Our target was a carrier domain-containing protein from Rhodobacterales, possibly one domain of a longer chain. The site was a patch of helices and loops, and the binder a nanobody of 124 residues. Nothing here was measured in a laboratory: structures and binding effects alike were computed.

The target's sequence: MSFHFDTIRTDVAQALFMAPDDIGMEDNLGDLGLDSMRIMTLVLGWQDKGLTANFLSFAEDQTLAAWKAAFDAQQTNDA

The starting nanobody: QVQLQQSGGGLVQAGGSLRLSCAASGRTDAIIRVGWFRQAPGKEREFVGGISRRIGKTTYADSVRGRFTISRDDAKATVYLQMNSLKPEDTAVYYCATLLDRALIGIDGDPVIWGQGTQVTVSS

Here is the predicted structure of the unmutated complex.
Amino acid sequence: MSFHFDTIRTDVAQALFMAPDDIGMEDNLGDLGLDSMRIMTLVLGWQDKGLTANFLSFAEDQTLAAWKAAFDAQQTNDA
Amino acid sequence: QVQLQQSGGGLVQAGGSLRLSCAASGRTDAIIRVGWFRQAPGKEREFVGGISRRIGKTTYADSVRGRFTISRDDAKATVYLQMNSLKPEDTAVYYCATLLDRALIGIDGDPVIWGQGTQVTVSS
Repeated sequence: MSFHFDTIRTDVAQALFMAPDDIGMEDNLGDLGLDSMRIMTLVLGWQDKGLTANFLSFAEDQTLAAWKAAFDAQQTNDA
Repeated sequence: QVQLQQSGGGLVQAGGSLRLSCAASGRTDAIIRVGWFRQAPGKEREFVGGISRRIGKTTYADSVRGRFTISRDDAKATVYLQMNSLKPEDTAVYYCATLLDRALIGIDGDPVIWGQGTQVTVSS
């Protein structure tokens, strides 16, 4: 089982009761209803699947664009 | 402090229509979004569609887009799922759920409340 950014988008959409394509990359996820406790729960689950980025990467800028940048950055460290 | 009562459902022939209802009571001012989900036997629960409480914007899973419509009646605190052009593959137990604003229900509250489920069976 591979862990992709699409997993993050899908999990966020499910938590927000939205279709994944309806969440804009620059939308503030907290304004959509994804509070910090829900974000922490999701991040812990993703870390169990292999995410190495820490929670602070997800807490400071709550957009899919910022989260994709954090996800991509941790992937380059595998090289 | 939020309760959901579902109604509607039943048996219908392929190509037919049904309307499901999800009536909310209690702290309905805390509702951010209402979602519809379904679970067929032996499958995981899947998202069907949702509606934001404040602005009424709808979102749909690809499998139902164009066939299902979500609407609301704010006076009755009720959300509806109108299902048209039904297929046997739509057979499932349908659940409504609310996403609650944690700022209004407290940090320790469960932000998701589920309805009891209603069976929809589409015969070929």

Numbering ran straight along each chain, without an antibody scheme. At the outset, the binder's F37, F47, A97, L99 and V112 gathered around the target's F17. In CDR1, the binder's R33 hydrogen-bonded to the target's backbone, while T59 in CDR2 engaged the target's M18, A19 and D22. Each step was made on the best design so far, the incumbent, and judged against it.

We began with R102G in CDR3, which weakened predicted binding. The arginine had formed a salt bridge with the target's D35 and rested against its M37. With glycine, no reliable pose emerged, perhaps because the loop lost a contacting side chain and became more flexible.

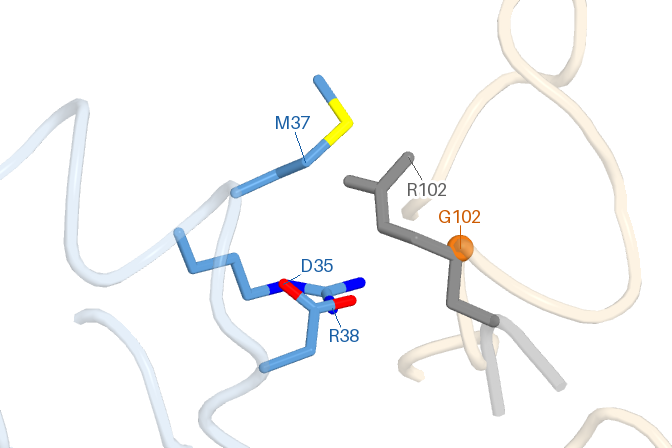
R102G near the target's D35, M37 and R38, with the old side chain gray, the new one orange and target residues blue. These views use one predicted model apiece and draw its polar contacts as dashes; only those that persist from model to model count as bonds in the text.

Given A97L and V112Y, both in CDR3, the next variant was expected to roughly equal the incumbent. Leucine met the target's F17 as alanine had, while tyrosine only grazed A15, F17 and R38. The extra bulk apparently bought no useful packing, and neither mutation was kept.

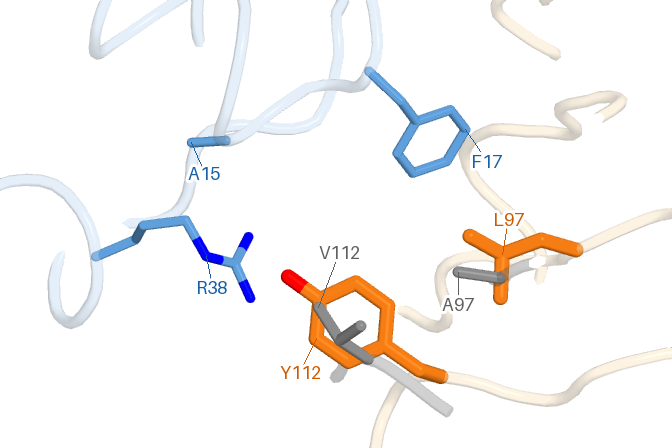
V112Y and A97L beside the target's A15, F17 and R38.

Taken together, K57R and T59S in CDR2 might well bind the target more tightly, by the prediction. The lysine had made no lasting contact, whereas arginine formed a salt bridge with the target's D27 and a hydrogen bond to the backbone of D22. Serine preserved threonine's contacts. Arginine's reach and its ability to donate several hydrogen bonds offered a likely explanation, though it was not tested alone. This pair became the incumbent.

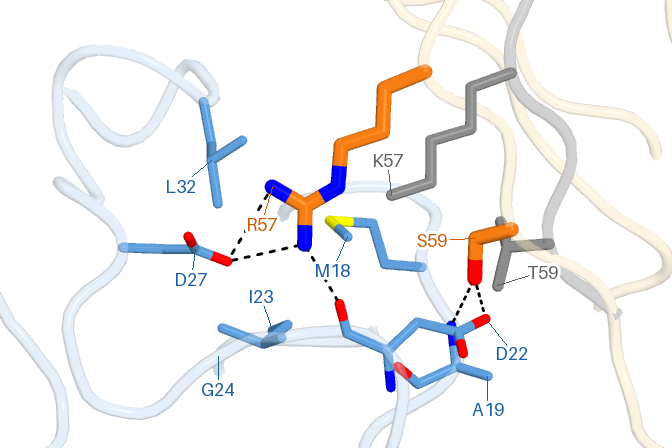
T59S and K57R with the target's M18, A19, D22 and D27.

The variant with R33M in CDR1 and I107V in CDR3 was predicted to bind less tightly. Methionine lay against the target's L16 and F17 but gave up arginine's hydrogen bond to the L16 backbone. Valine still touched the target's M37. Elsewhere, the binder's R102 lost its salt bridge and its D62 approached the target's D21, like charge to like. No single cause could be separated out.

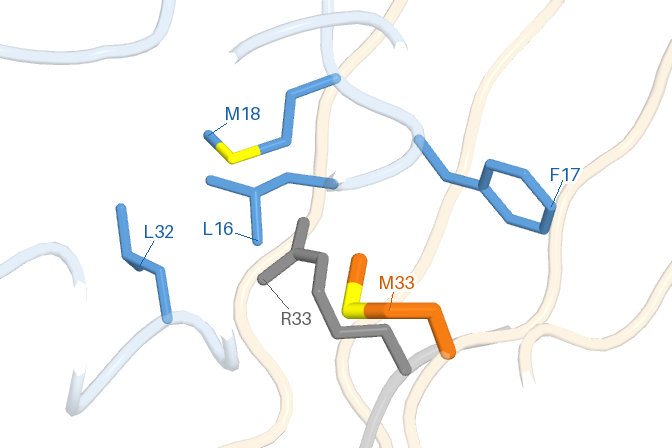
R33M among the target's L16, F17, M18 and L32.

For R33T with L99Y in CDR3, predicted binding moved neither up nor down appreciably. Threonine only brushed the target's L16, F17 and L32, while tyrosine kept contact with F17 and exchanged G33 for R38. Gains and losses may have cancelled, and the incumbent stayed.

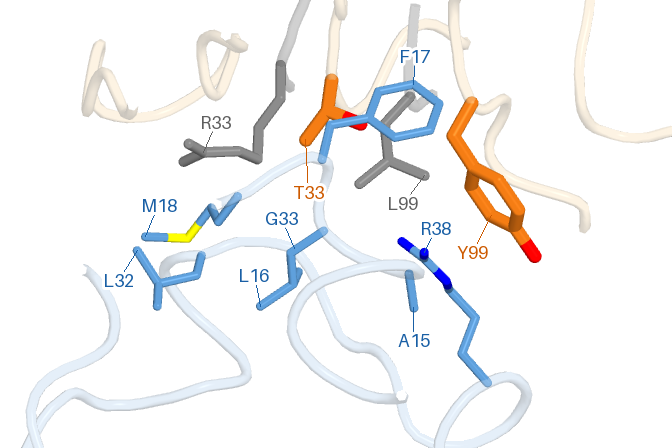
L99Y and R33T with the target's L16, F17, L32, G33 and R38.

R57G with S59D sharply weakened predicted binding, leaving no dependable pose. Glycine removed the side chain that had paired with the target's D27, and aspartate put a negative charge where serine had bonded to D22. Both plausibly suited this acidic patch poorly.

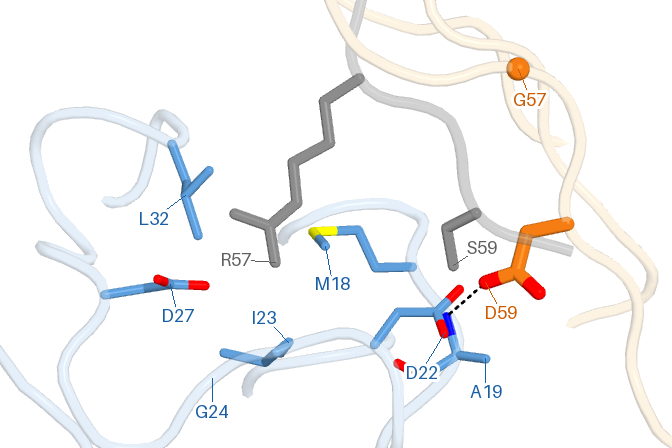
S59D and R57G near the target's A19, D22 and D27.

Given G50D and S59N in CDR2, the variant was expected to fall far short of the incumbent. It too could not be placed with confidence. The binder's G50 had just skimmed the target's F17, so aspartate may have forced charge into a tight, greasy space. Asparagine may also have been too large to reproduce serine's bonds to the target's A19 and D22.

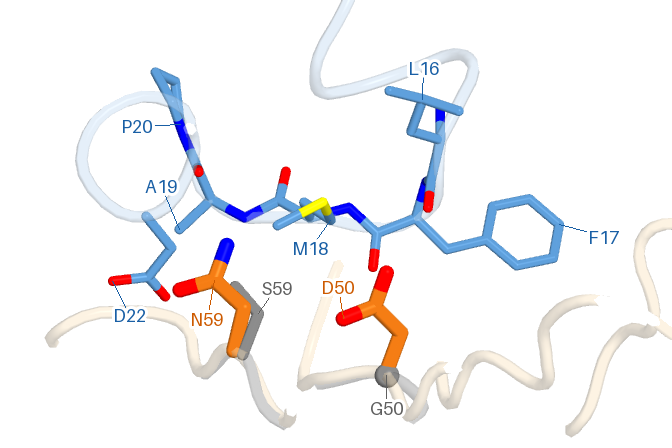
S59N and G50D, laid onto the earlier design's pose, near the target's F17, M18, A19 and D22.

The combination of L99W and R102V might well bind far less tightly, and the model found no convincing pose. Leucine had sat against the target's F17 and G33, where tryptophan perhaps lacked room. Valine, meanwhile, offered neither arginine's reach toward the target's M37 nor its charge near D35.

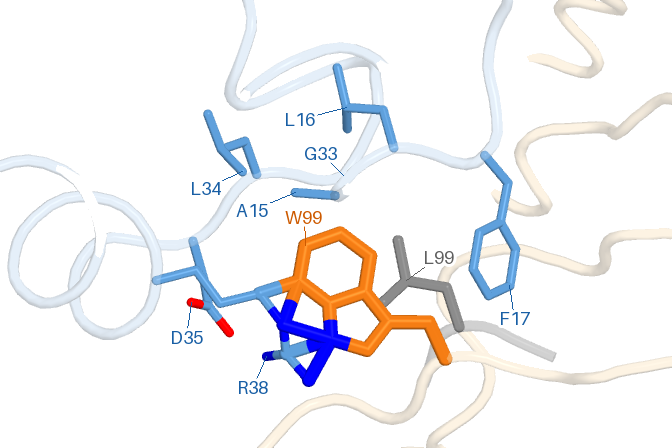
L99W beside the target's F17, G33, D35 and R38.

The R102K and V112I variant was predicted to bind about as well as the incumbent. Lysine retained contact with the target's M37 without the salt bridge to D35, and isoleucine hardly reached F17. That suggested the salt bridge itself was dispensable. Neither mutation was carried forward.

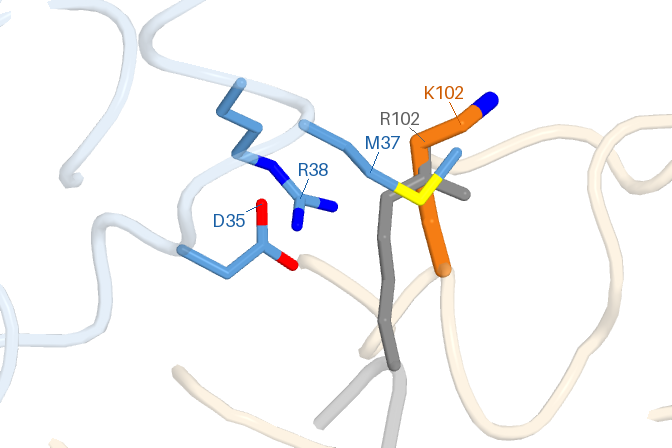
R102K with the target's D35, M37 and R38.

For G35Y in CDR1 with V112E, the direction of predicted binding was downward. Tyrosine pressed on the target's F17, which glycine had scarcely touched, while glutamate lost valine's contact with that ring. The binder's F47 also came away from the target's M18 and A19, and R57 lost its bond to the D22 backbone. Filling the space beside F17 may have displaced the neighbours.

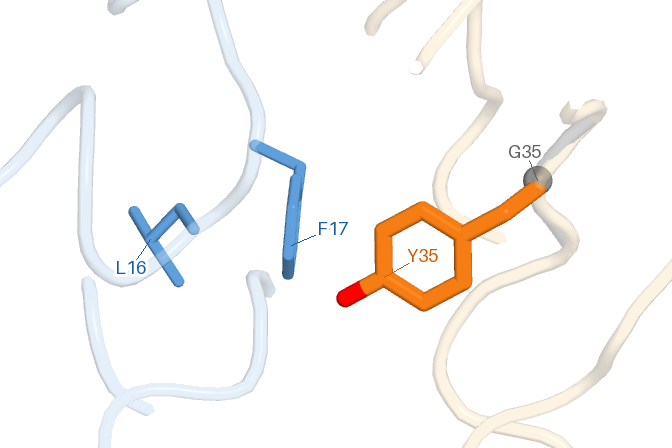
G35Y near the target's L16 and F17, with the old binder laid onto the new pose.

I32L in CDR1 with I107L had essentially no effect on predicted binding. The binder's new L32 touched the target's D35 as well as G33, and L107 still met M37. The binder's R54 gained a salt bridge with the target's D31 as R102 lost its own, possibly an even trade. The incumbent remained.

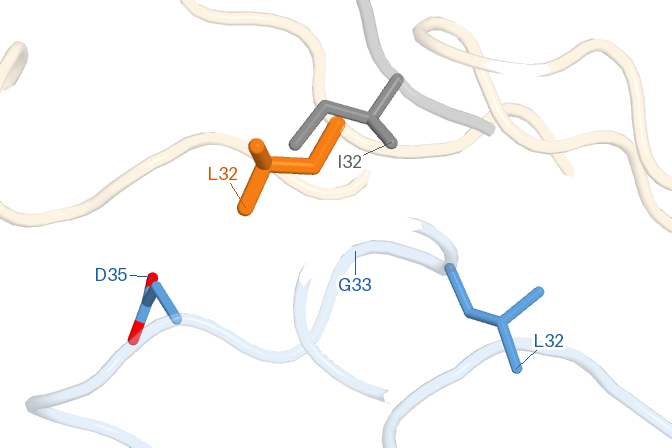
The binder's I32L beside the target's L32, G33 and D35.

Given I32W and G35M, the variant was expected to fall short of the incumbent. Tryptophan touched only the target's G33, as isoleucine had. Methionine reached the target's F17, but the binder's A97 lost that ring, F47 lost A19, and R57 lost its bond to D22. Again, a side chain at binder position 35 seemed to disturb its surroundings, though tryptophan could have shared the blame.

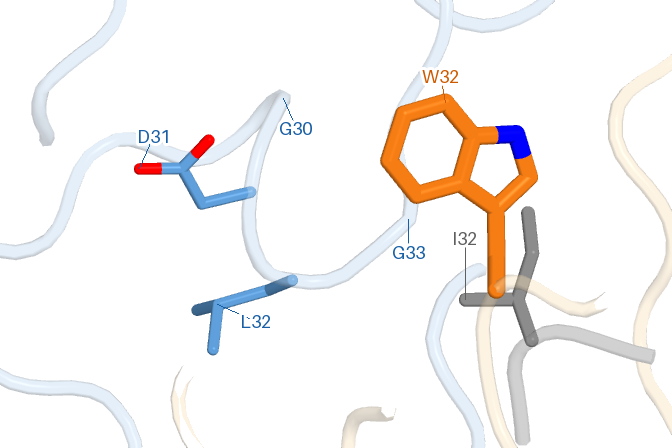
I32W with the target's D31, L32 and G33.

Taken alone, I32L might well bind as tightly as the incumbent, according to the model. Leucine rested on the target's G33 just as isoleucine had. The binder's R33 gained bonds to the target's backbone while R102 lost its salt bridge, with no evident net benefit. The mutation was set aside.

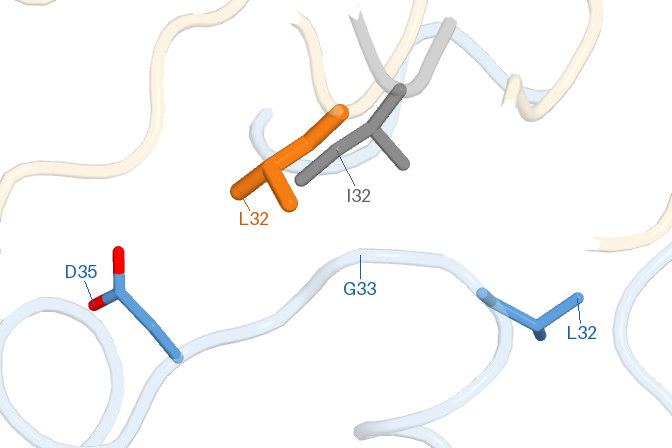
The binder's I32L near the target's L32, G33 and D35.

The R33V and L99Q variant was predicted to bind more tightly. Valine gave up arginine's backbone bond and nestled against the target's L16 and F17. Glutamine kept leucine's contact with F17 and added hydrogen bonds to the target's R38 and the backbone of Q14 and A15. An amide seemed well suited to this polar rim of a hydrophobic patch, although the two mutations were not separated. Elsewhere, the binder's R54 paired with the target's D31 and R102 let go of D35. This became the incumbent.

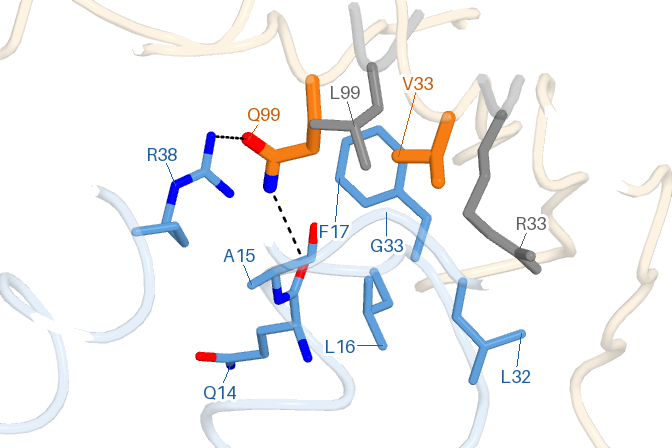
L99Q and R33V among the target's Q14, A15, L16, F17 and R38.

With I32L on this background, predicted binding went upward. Leucine now lay against the target's G33 and D35, and the binder's S52 gained contact with the target's L32, though Q99 lost its bond to Q14. The same mutation had been neutral before, so its benefit apparently depended on R33V, L99Q or both. The contacts did not fully explain why. It was kept.

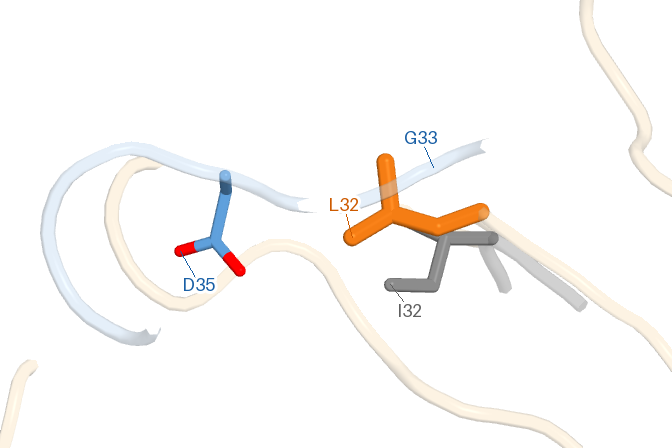
I32L against the target's G33 and D35.

G35D with A97Y greatly weakened predicted binding, and no trustworthy pose remained. The binder's glycine and alanine had both bordered the target's F17. A buried charge and a large ring probably left that phenylalanine no comfortable place to sit.

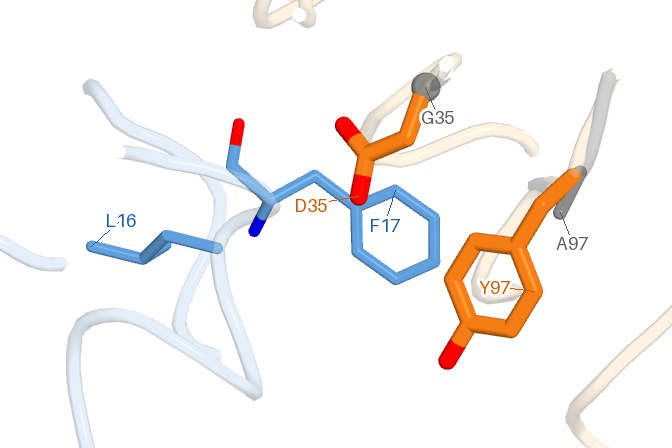
A97Y and G35D, laid onto the earlier design's pose, beside the target's L16 and F17.

The best design overall therefore carried I32L, R33V, K57R, T59S and L99Q. It was predicted to bind far better than the start, with a confidently modelled interface.

Its sequence: QVQLQQSGGGLVQAGGSLRLSCAASGRTDAILVVGWFRQAPGKEREFVGGISRRIGRTSYADSVRGRFTISRDDAKATVYLQMNSLKPEDTAVYYCATQLDRALIGIDGDPVIWGQGTQVTVSS

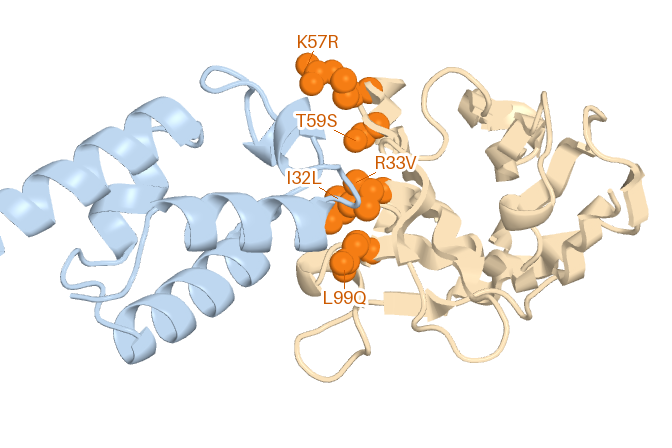
The final complex, with the target pale blue, the binder pale orange and side chains that differ from the start as orange spheres.

So what did this target want? The predictions favored a roomy hydrophobic pocket for its F17, lined by the binder's V33, F37, F47 and A97. At the rim, they favored glutamine at binder position 99, bonding to the target's A15 backbone and R38, and in that setting leucine at 32. Along the acidic edge, they favored positive side chains, with the binder's R54, R57 and R65 meeting the target's D31, D27 and D22, and a small hydroxyl residue at 59 bonding to A19 and D22. Near the target's M37, they favored a long side chain at binder position 102 and an aliphatic one at 107, without requiring a salt bridge to D35.

The predictions disfavored glycine at binder position 102. With the caution that these came from paired mutations, they also disfavored replacing the binder's G35 or G50, putting aspartate or asparagine at 59, and crowding F17 with tyrosine at 97 or tryptophan at 99.